Designing a nanobody against Sedimenticola gamma-glutamylcyclotransferase

A tyrosine on one helix marked this site on Sedimenticola gamma-glutamylcyclotransferase, offering its ring to the nanobody, with glutamates and more aromatic residues nearby. All structures and binding effects here were computed, not measured.

The target: MSYLFVYGTLLRAIGHPKQSYITQYCHFHSPGKLRGKLYDIGRYPGVVPSTHTNDWVHGELYQIRQEKPLIQLLDEYEGCSHHFADPHEYRRVLLPIERSDGTIQSAWVYIYTHDTTHLKPILTGDYLTYYHAINN

The starting nanobody: QVQLQESGGGLVQPGGSLRLSCAASGSISSIGDMGWYRQAPGKQRELVAAILGPDITFYADSVKGRFTISRDNAKNTVYLQMNSLKPEDTAVYYCTADKGRRGPEYWGQGTQVTVSS

Numbering runs sequentially along each chain, not by an antibody scheme. That tyrosine, the target's Tyr21, lay against the binder's framework and CDR2, while CDR3 reached the target's Glu78. Each design was built on and compared with the best so far, the template.

The first design swapped the binder's Ile56 to Asn and Asp98 to Glu. Ile56, in CDR2, had grazed the target's Gln72, Leu73, Glu76 and His83; Asp98, in CDR3, had a salt bridge to its Lys18. Following these swaps, the nanobody was predicted to bind more weakly. No reliable pose emerged, and the pair alone could not show which swap was responsible.

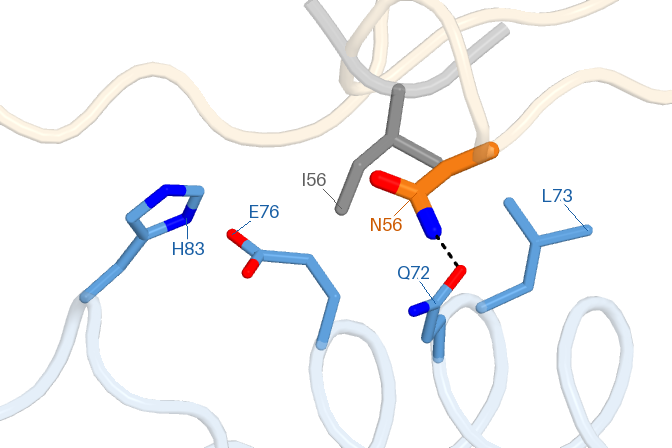
Ile56 to Asn near the target's Gln72, Leu73, Glu76 and His83, with the old side chain gray, the new one orange and target residues blue. These views use one predicted model apiece and draw its polar contacts as dashes; the text follows the consensus of the predictions, so the two can differ.

Next came Phe58 to Ser with Arg101 to Lys. In CDR2, Phe58 had rested against the target's Ser20, Tyr21, Gln24, Tyr25 and Leu73. In CDR3, Arg101 had hydrogen-bonded to the target's Glu78 backbone, touched Gly79 and Phe84, and paired with Glu89. Under these swaps, predicted affinity fell sharply. The model could not place the binder with confidence; losing either the ring or the guanidinium group might have contributed.

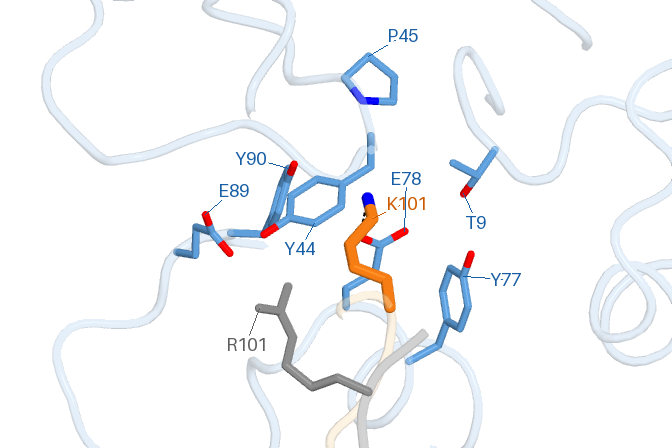
Arg101 to Lys, with target residues including Tyr77, Glu78 and Glu89.

Arg101 to Glu reversed the charge that had paired with the target's Glu89. Placed in the template, it appeared unfavorable to predicted binding. The pose was uncertain, but a carboxylate would probably be repelled by the target's glutamates.

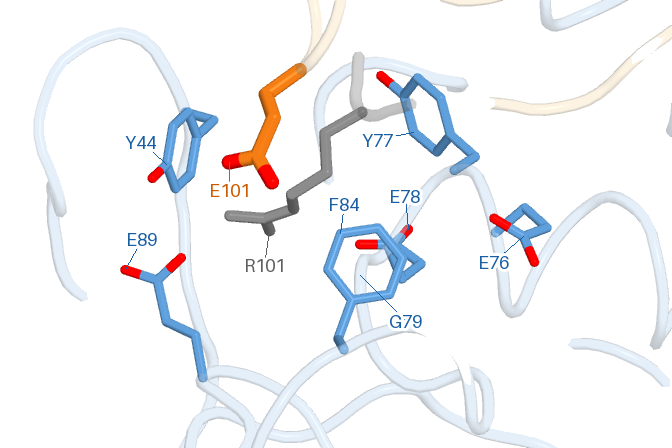
Arg101 to Glu, with target residues including Glu76, Glu78, Phe84 and Glu89.

Phe58 to Met put a flexible chain where the ring had met the target's Tyr21, Tyr25 and Leu73. Following this swap, modelled binding was much weaker, with no dependable pose. Hydrophobicity alone was apparently not enough; the patch seemed to suit a broad, flat ring.

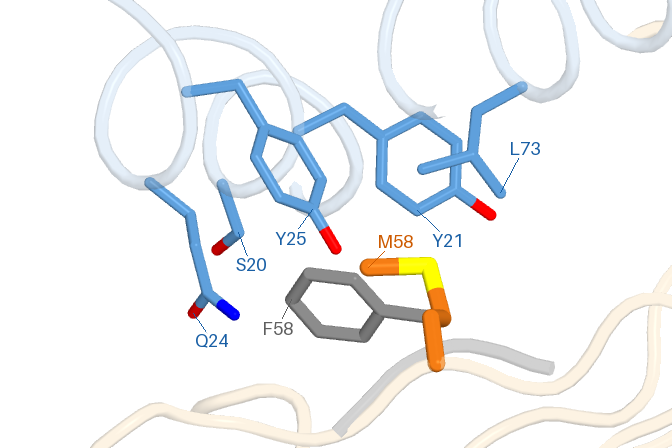
Phe58 to Met laid onto the earlier design's pose, near the target's Ser20, Tyr21, Gln24, Tyr25 and Leu73.

Asp98 to Glu, now alone, lengthened the side chain that had paired with the target's Lys18. Under this swap, computed affinity went down, and the pose was again uncertain. Since the charge was preserved, the extra length was the likely problem.

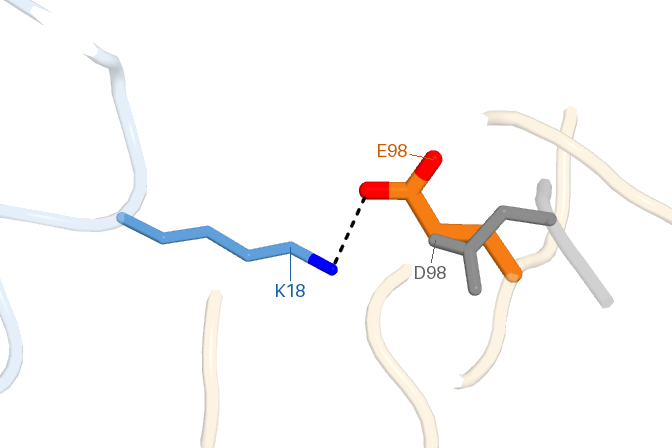
Asp98 to Glu beside the target's Lys18.

Ile56 to Leu moved the branch point of a side chain that had only brushed the target's Gln72, Leu73, Glu76 and His83. In the model, it proved favorable to binding, and this design became the template. Leu56 settled against Gln72, Leu73 and Glu76, probably because branching farther from the backbone put more nonpolar surface within reach. Meanwhile, the target's Lys18 traded its salt bridge with the binder's Asp98 for one with Asp33 in CDR1.

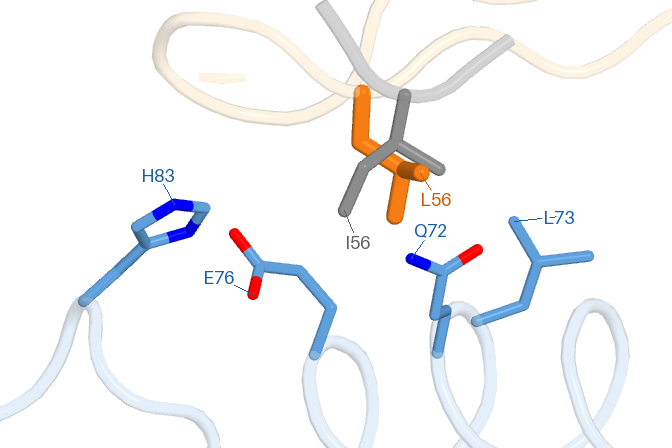
Ile56 to Leu near the target's Gln72, Leu73, Glu76 and His83.

The next design combined Phe58 to Gln with Pro104 to Ile. Phe58 had covered the target's Tyr21, Gln24, Tyr25 and Leu73, and Pro104, in CDR3, had leaned on its Pro17. Following these swaps, the nanobody was expected to bind far more weakly. No convincing pose was found. That fitted a need for the ring, though losing proline's rigidity may also have mattered.

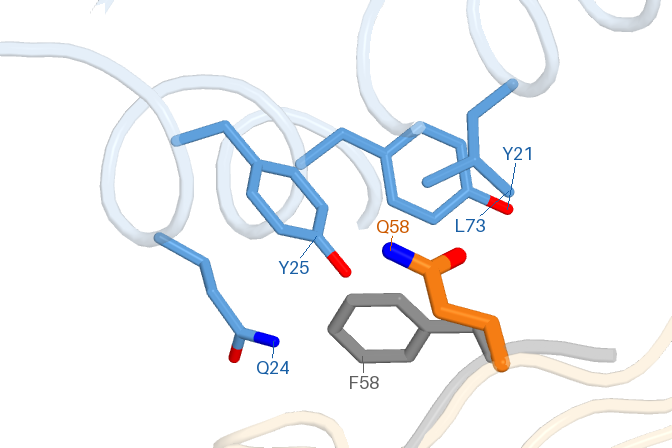
Phe58 to Gln laid onto the earlier design's pose, near the target's Tyr21, Gln24, Tyr25 and Leu73.

Asp55 to Glu extended a CDR2 side chain that had hydrogen-bonded to the target's His83. Under this swap, predicted affinity dropped. Glu55 made no lasting contact, perhaps because its carboxylate overshot the histidine.

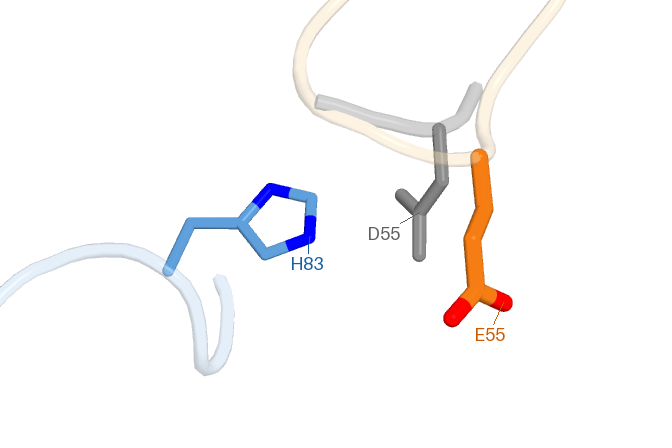
Asp55 to Glu beside the target's His83.

Asp55 to Asn kept the length of that partner for the target's His83 but removed its charge. This swap appeared unfavorable to modelled binding. Asn55 also failed to hold a contact, suggesting that the bond needed both short reach and a carboxylate.

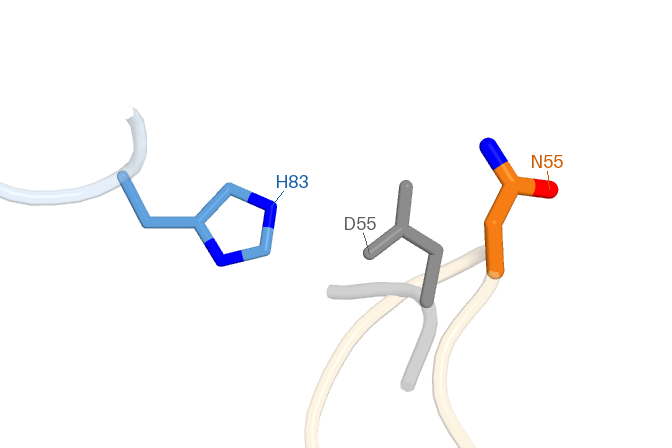
Asp55 to Asn beside the target's His83.

Phe58 to Leu was then paired with Tyr59 to His. Phe58 had lain on the patch around the target's Tyr21, and its CDR2 neighbor Tyr59 had made a backbone hydrogen bond to the target's Gln24. Following these swaps, predicted binding was much weaker. Leu58 touched the target's Pro17 instead, His59 had no stable partner, and the binder's Leu47, Pro54 and Leu56 each lost packing. The binder had apparently shifted, and new hydrogen bonds from its Arg102 to the target's Thr9 and Tyr77 did not compensate.

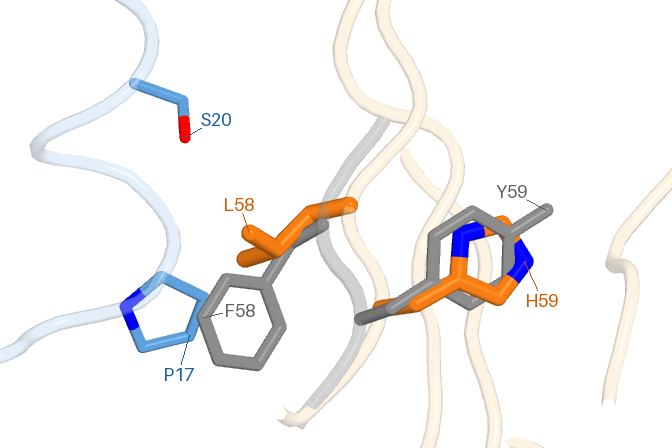
Phe58 to Leu and Tyr59 to His near the target's Pro17 and Ser20, with the old binder laid onto the new pose.

Leu52 to Val and Asp98 to Gly shortened residues that had lightly touched the target, Leu52 in CDR2 at Tyr21, Leu73 and Glu76, and Asp98 at Lys18. Under these swaps, computed affinity declined. Val52 nestled against Leu73 and Glu76, but Gly98 held no contact, and the binder's Phe58 slipped off the target's Tyr25. Glycine may have loosened CDR3, though neither swap was isolated.

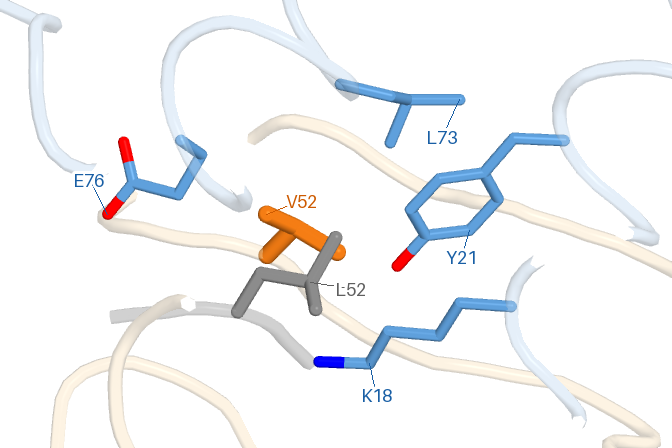
Leu52 to Val near the target's Lys18, Tyr21, Leu73 and Glu76.

Arg102 to Ser came with Pro104 to Leu, both in CDR3. Arg102 had lain against the target's Tyr44 and Tyr77, paired with Glu78 and made a backbone hydrogen bond to His16; Pro104 had touched its Pro17. Together, the swaps seemed unfavorable to predicted binding. Both new residues merely skimmed the target's Arg43, with Ser102 also brushing Tyr44, and the binder's Arg101 left the target's Gly79 and Phe84. Serine presumably lacked the necessary reach and charge, although the proline swap may have shared the blame.

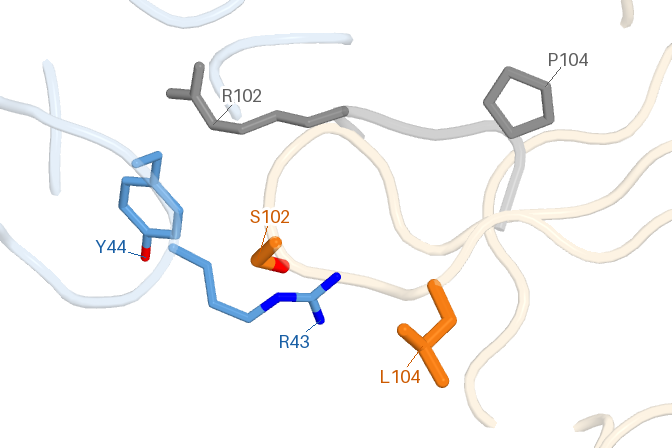
Arg102 to Ser and Pro104 to Leu near the target's Arg43 and Tyr44, with the old binder laid onto the new pose.

Asp98 to Trp put a bulky ring where the aspartate had grazed the target's Lys18. Following this swap, modelled binding was far weaker, with no trustworthy pose. So light a contact hardly explained the loss; crowding at the base of CDR3 was one possibility.

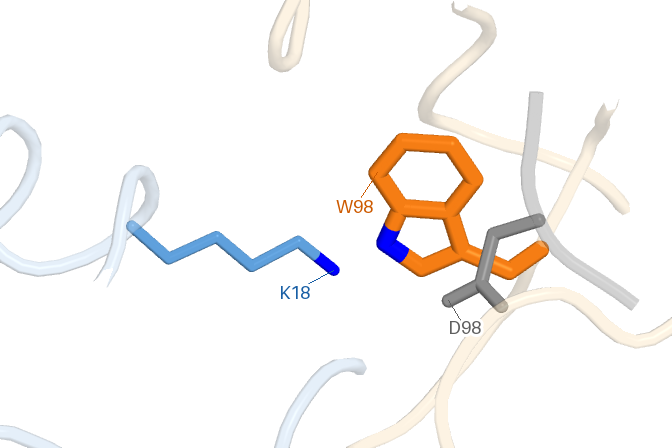
Asp98 to Trp beside the target's Lys18.

Arg101 to Leu was combined with Arg102 to Lys. Arg101 had spanned the target's Tyr77, Glu78, Gly79 and Phe84, with a backbone hydrogen bond to Lys18; Arg102 had engaged its His16, Tyr44, Tyr77 and Glu78. Under these swaps, expected affinity went down. Lys102 kept those partners, whereas Leu101 retained only Phe84, making position 101 the likelier, though unproven, cause.

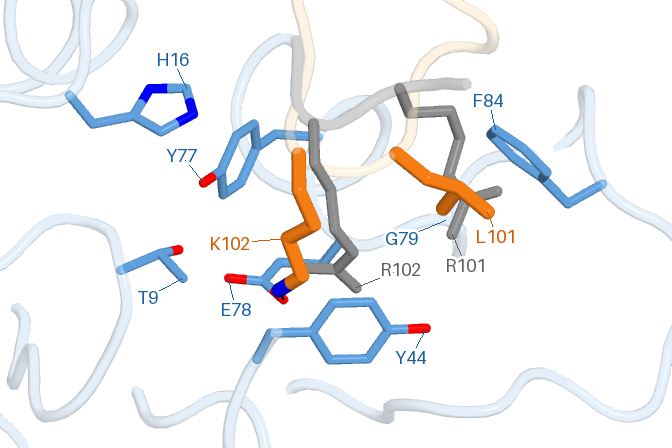
Arg101 to Leu and Arg102 to Lys, with target residues including Tyr44, Tyr77, Glu78 and Phe84.

Another design swapped Leu52 to Ile and Tyr59 to Thr. Leu52 had skimmed the target's Tyr21, Leu73 and Glu76, and Tyr59 had bonded through its backbone to Gln24. The pair appeared favorable to predicted binding and was carried forward. Ile52 sat firmly against Leu73 and Glu76, while Thr59 preserved the backbone bond. Closer packing may have helped, but Val52 had made the same contacts in a poorer design, and neither swap could be credited alone.

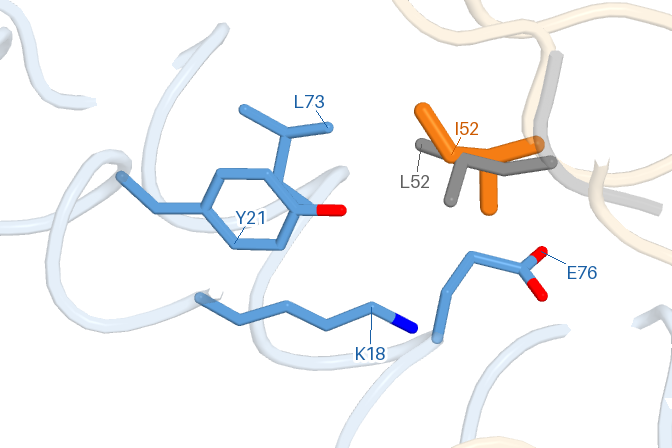
Leu52 to Ile near the target's Lys18, Tyr21, Leu73 and Glu76.

That design, carrying Ile52, Leu56 and Thr59, was the best overall, with a confidently modelled interface and much stronger predicted binding than the start.

Its sequence: QVQLQESGGGLVQPGGSLRLSCAASGSISSIGDMGWYRQAPGKQRELVAAIIGPDLTFTADSVKGRFTISRDNAKNTVYLQMNSLKPEDTAVYYCTADKGRRGPEYWGQGTQVTVSS

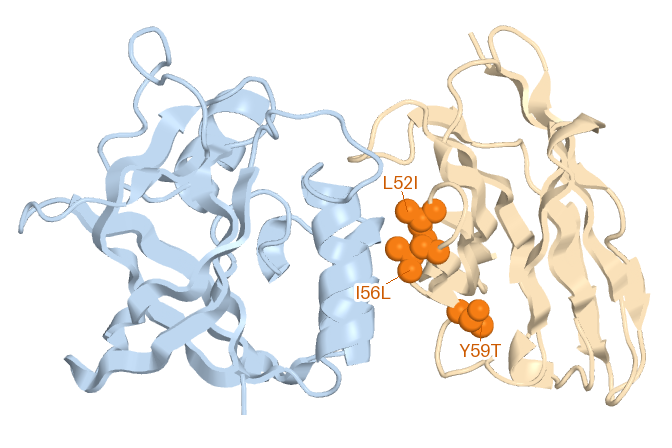
The final complex, with the target pale blue, the binder pale orange and the changed side chains as orange spheres.

The predictions favored a binder with phenylalanine at 58, covering the target's Tyr21, Tyr25 and Leu73, and branched aliphatic residues nearby, Leu56 and perhaps Ile52, against the helix bearing Leu73. The binder's backbone at 59 and its framework Asp61 held the target's Gln24. Aspartate was preferred at 55, facing the target's His83, and at 98, sharing its Lys18 with the binder's Asp33. For the target's acidic, aromatic patch around Tyr77, Glu78 and Glu89, the predictions favored arginine at 101 and a long, positive side chain at 102. They argued against removing the ring at 58, lengthening either of those preferred aspartates, adding bulk at 98 or putting negative charge at 101.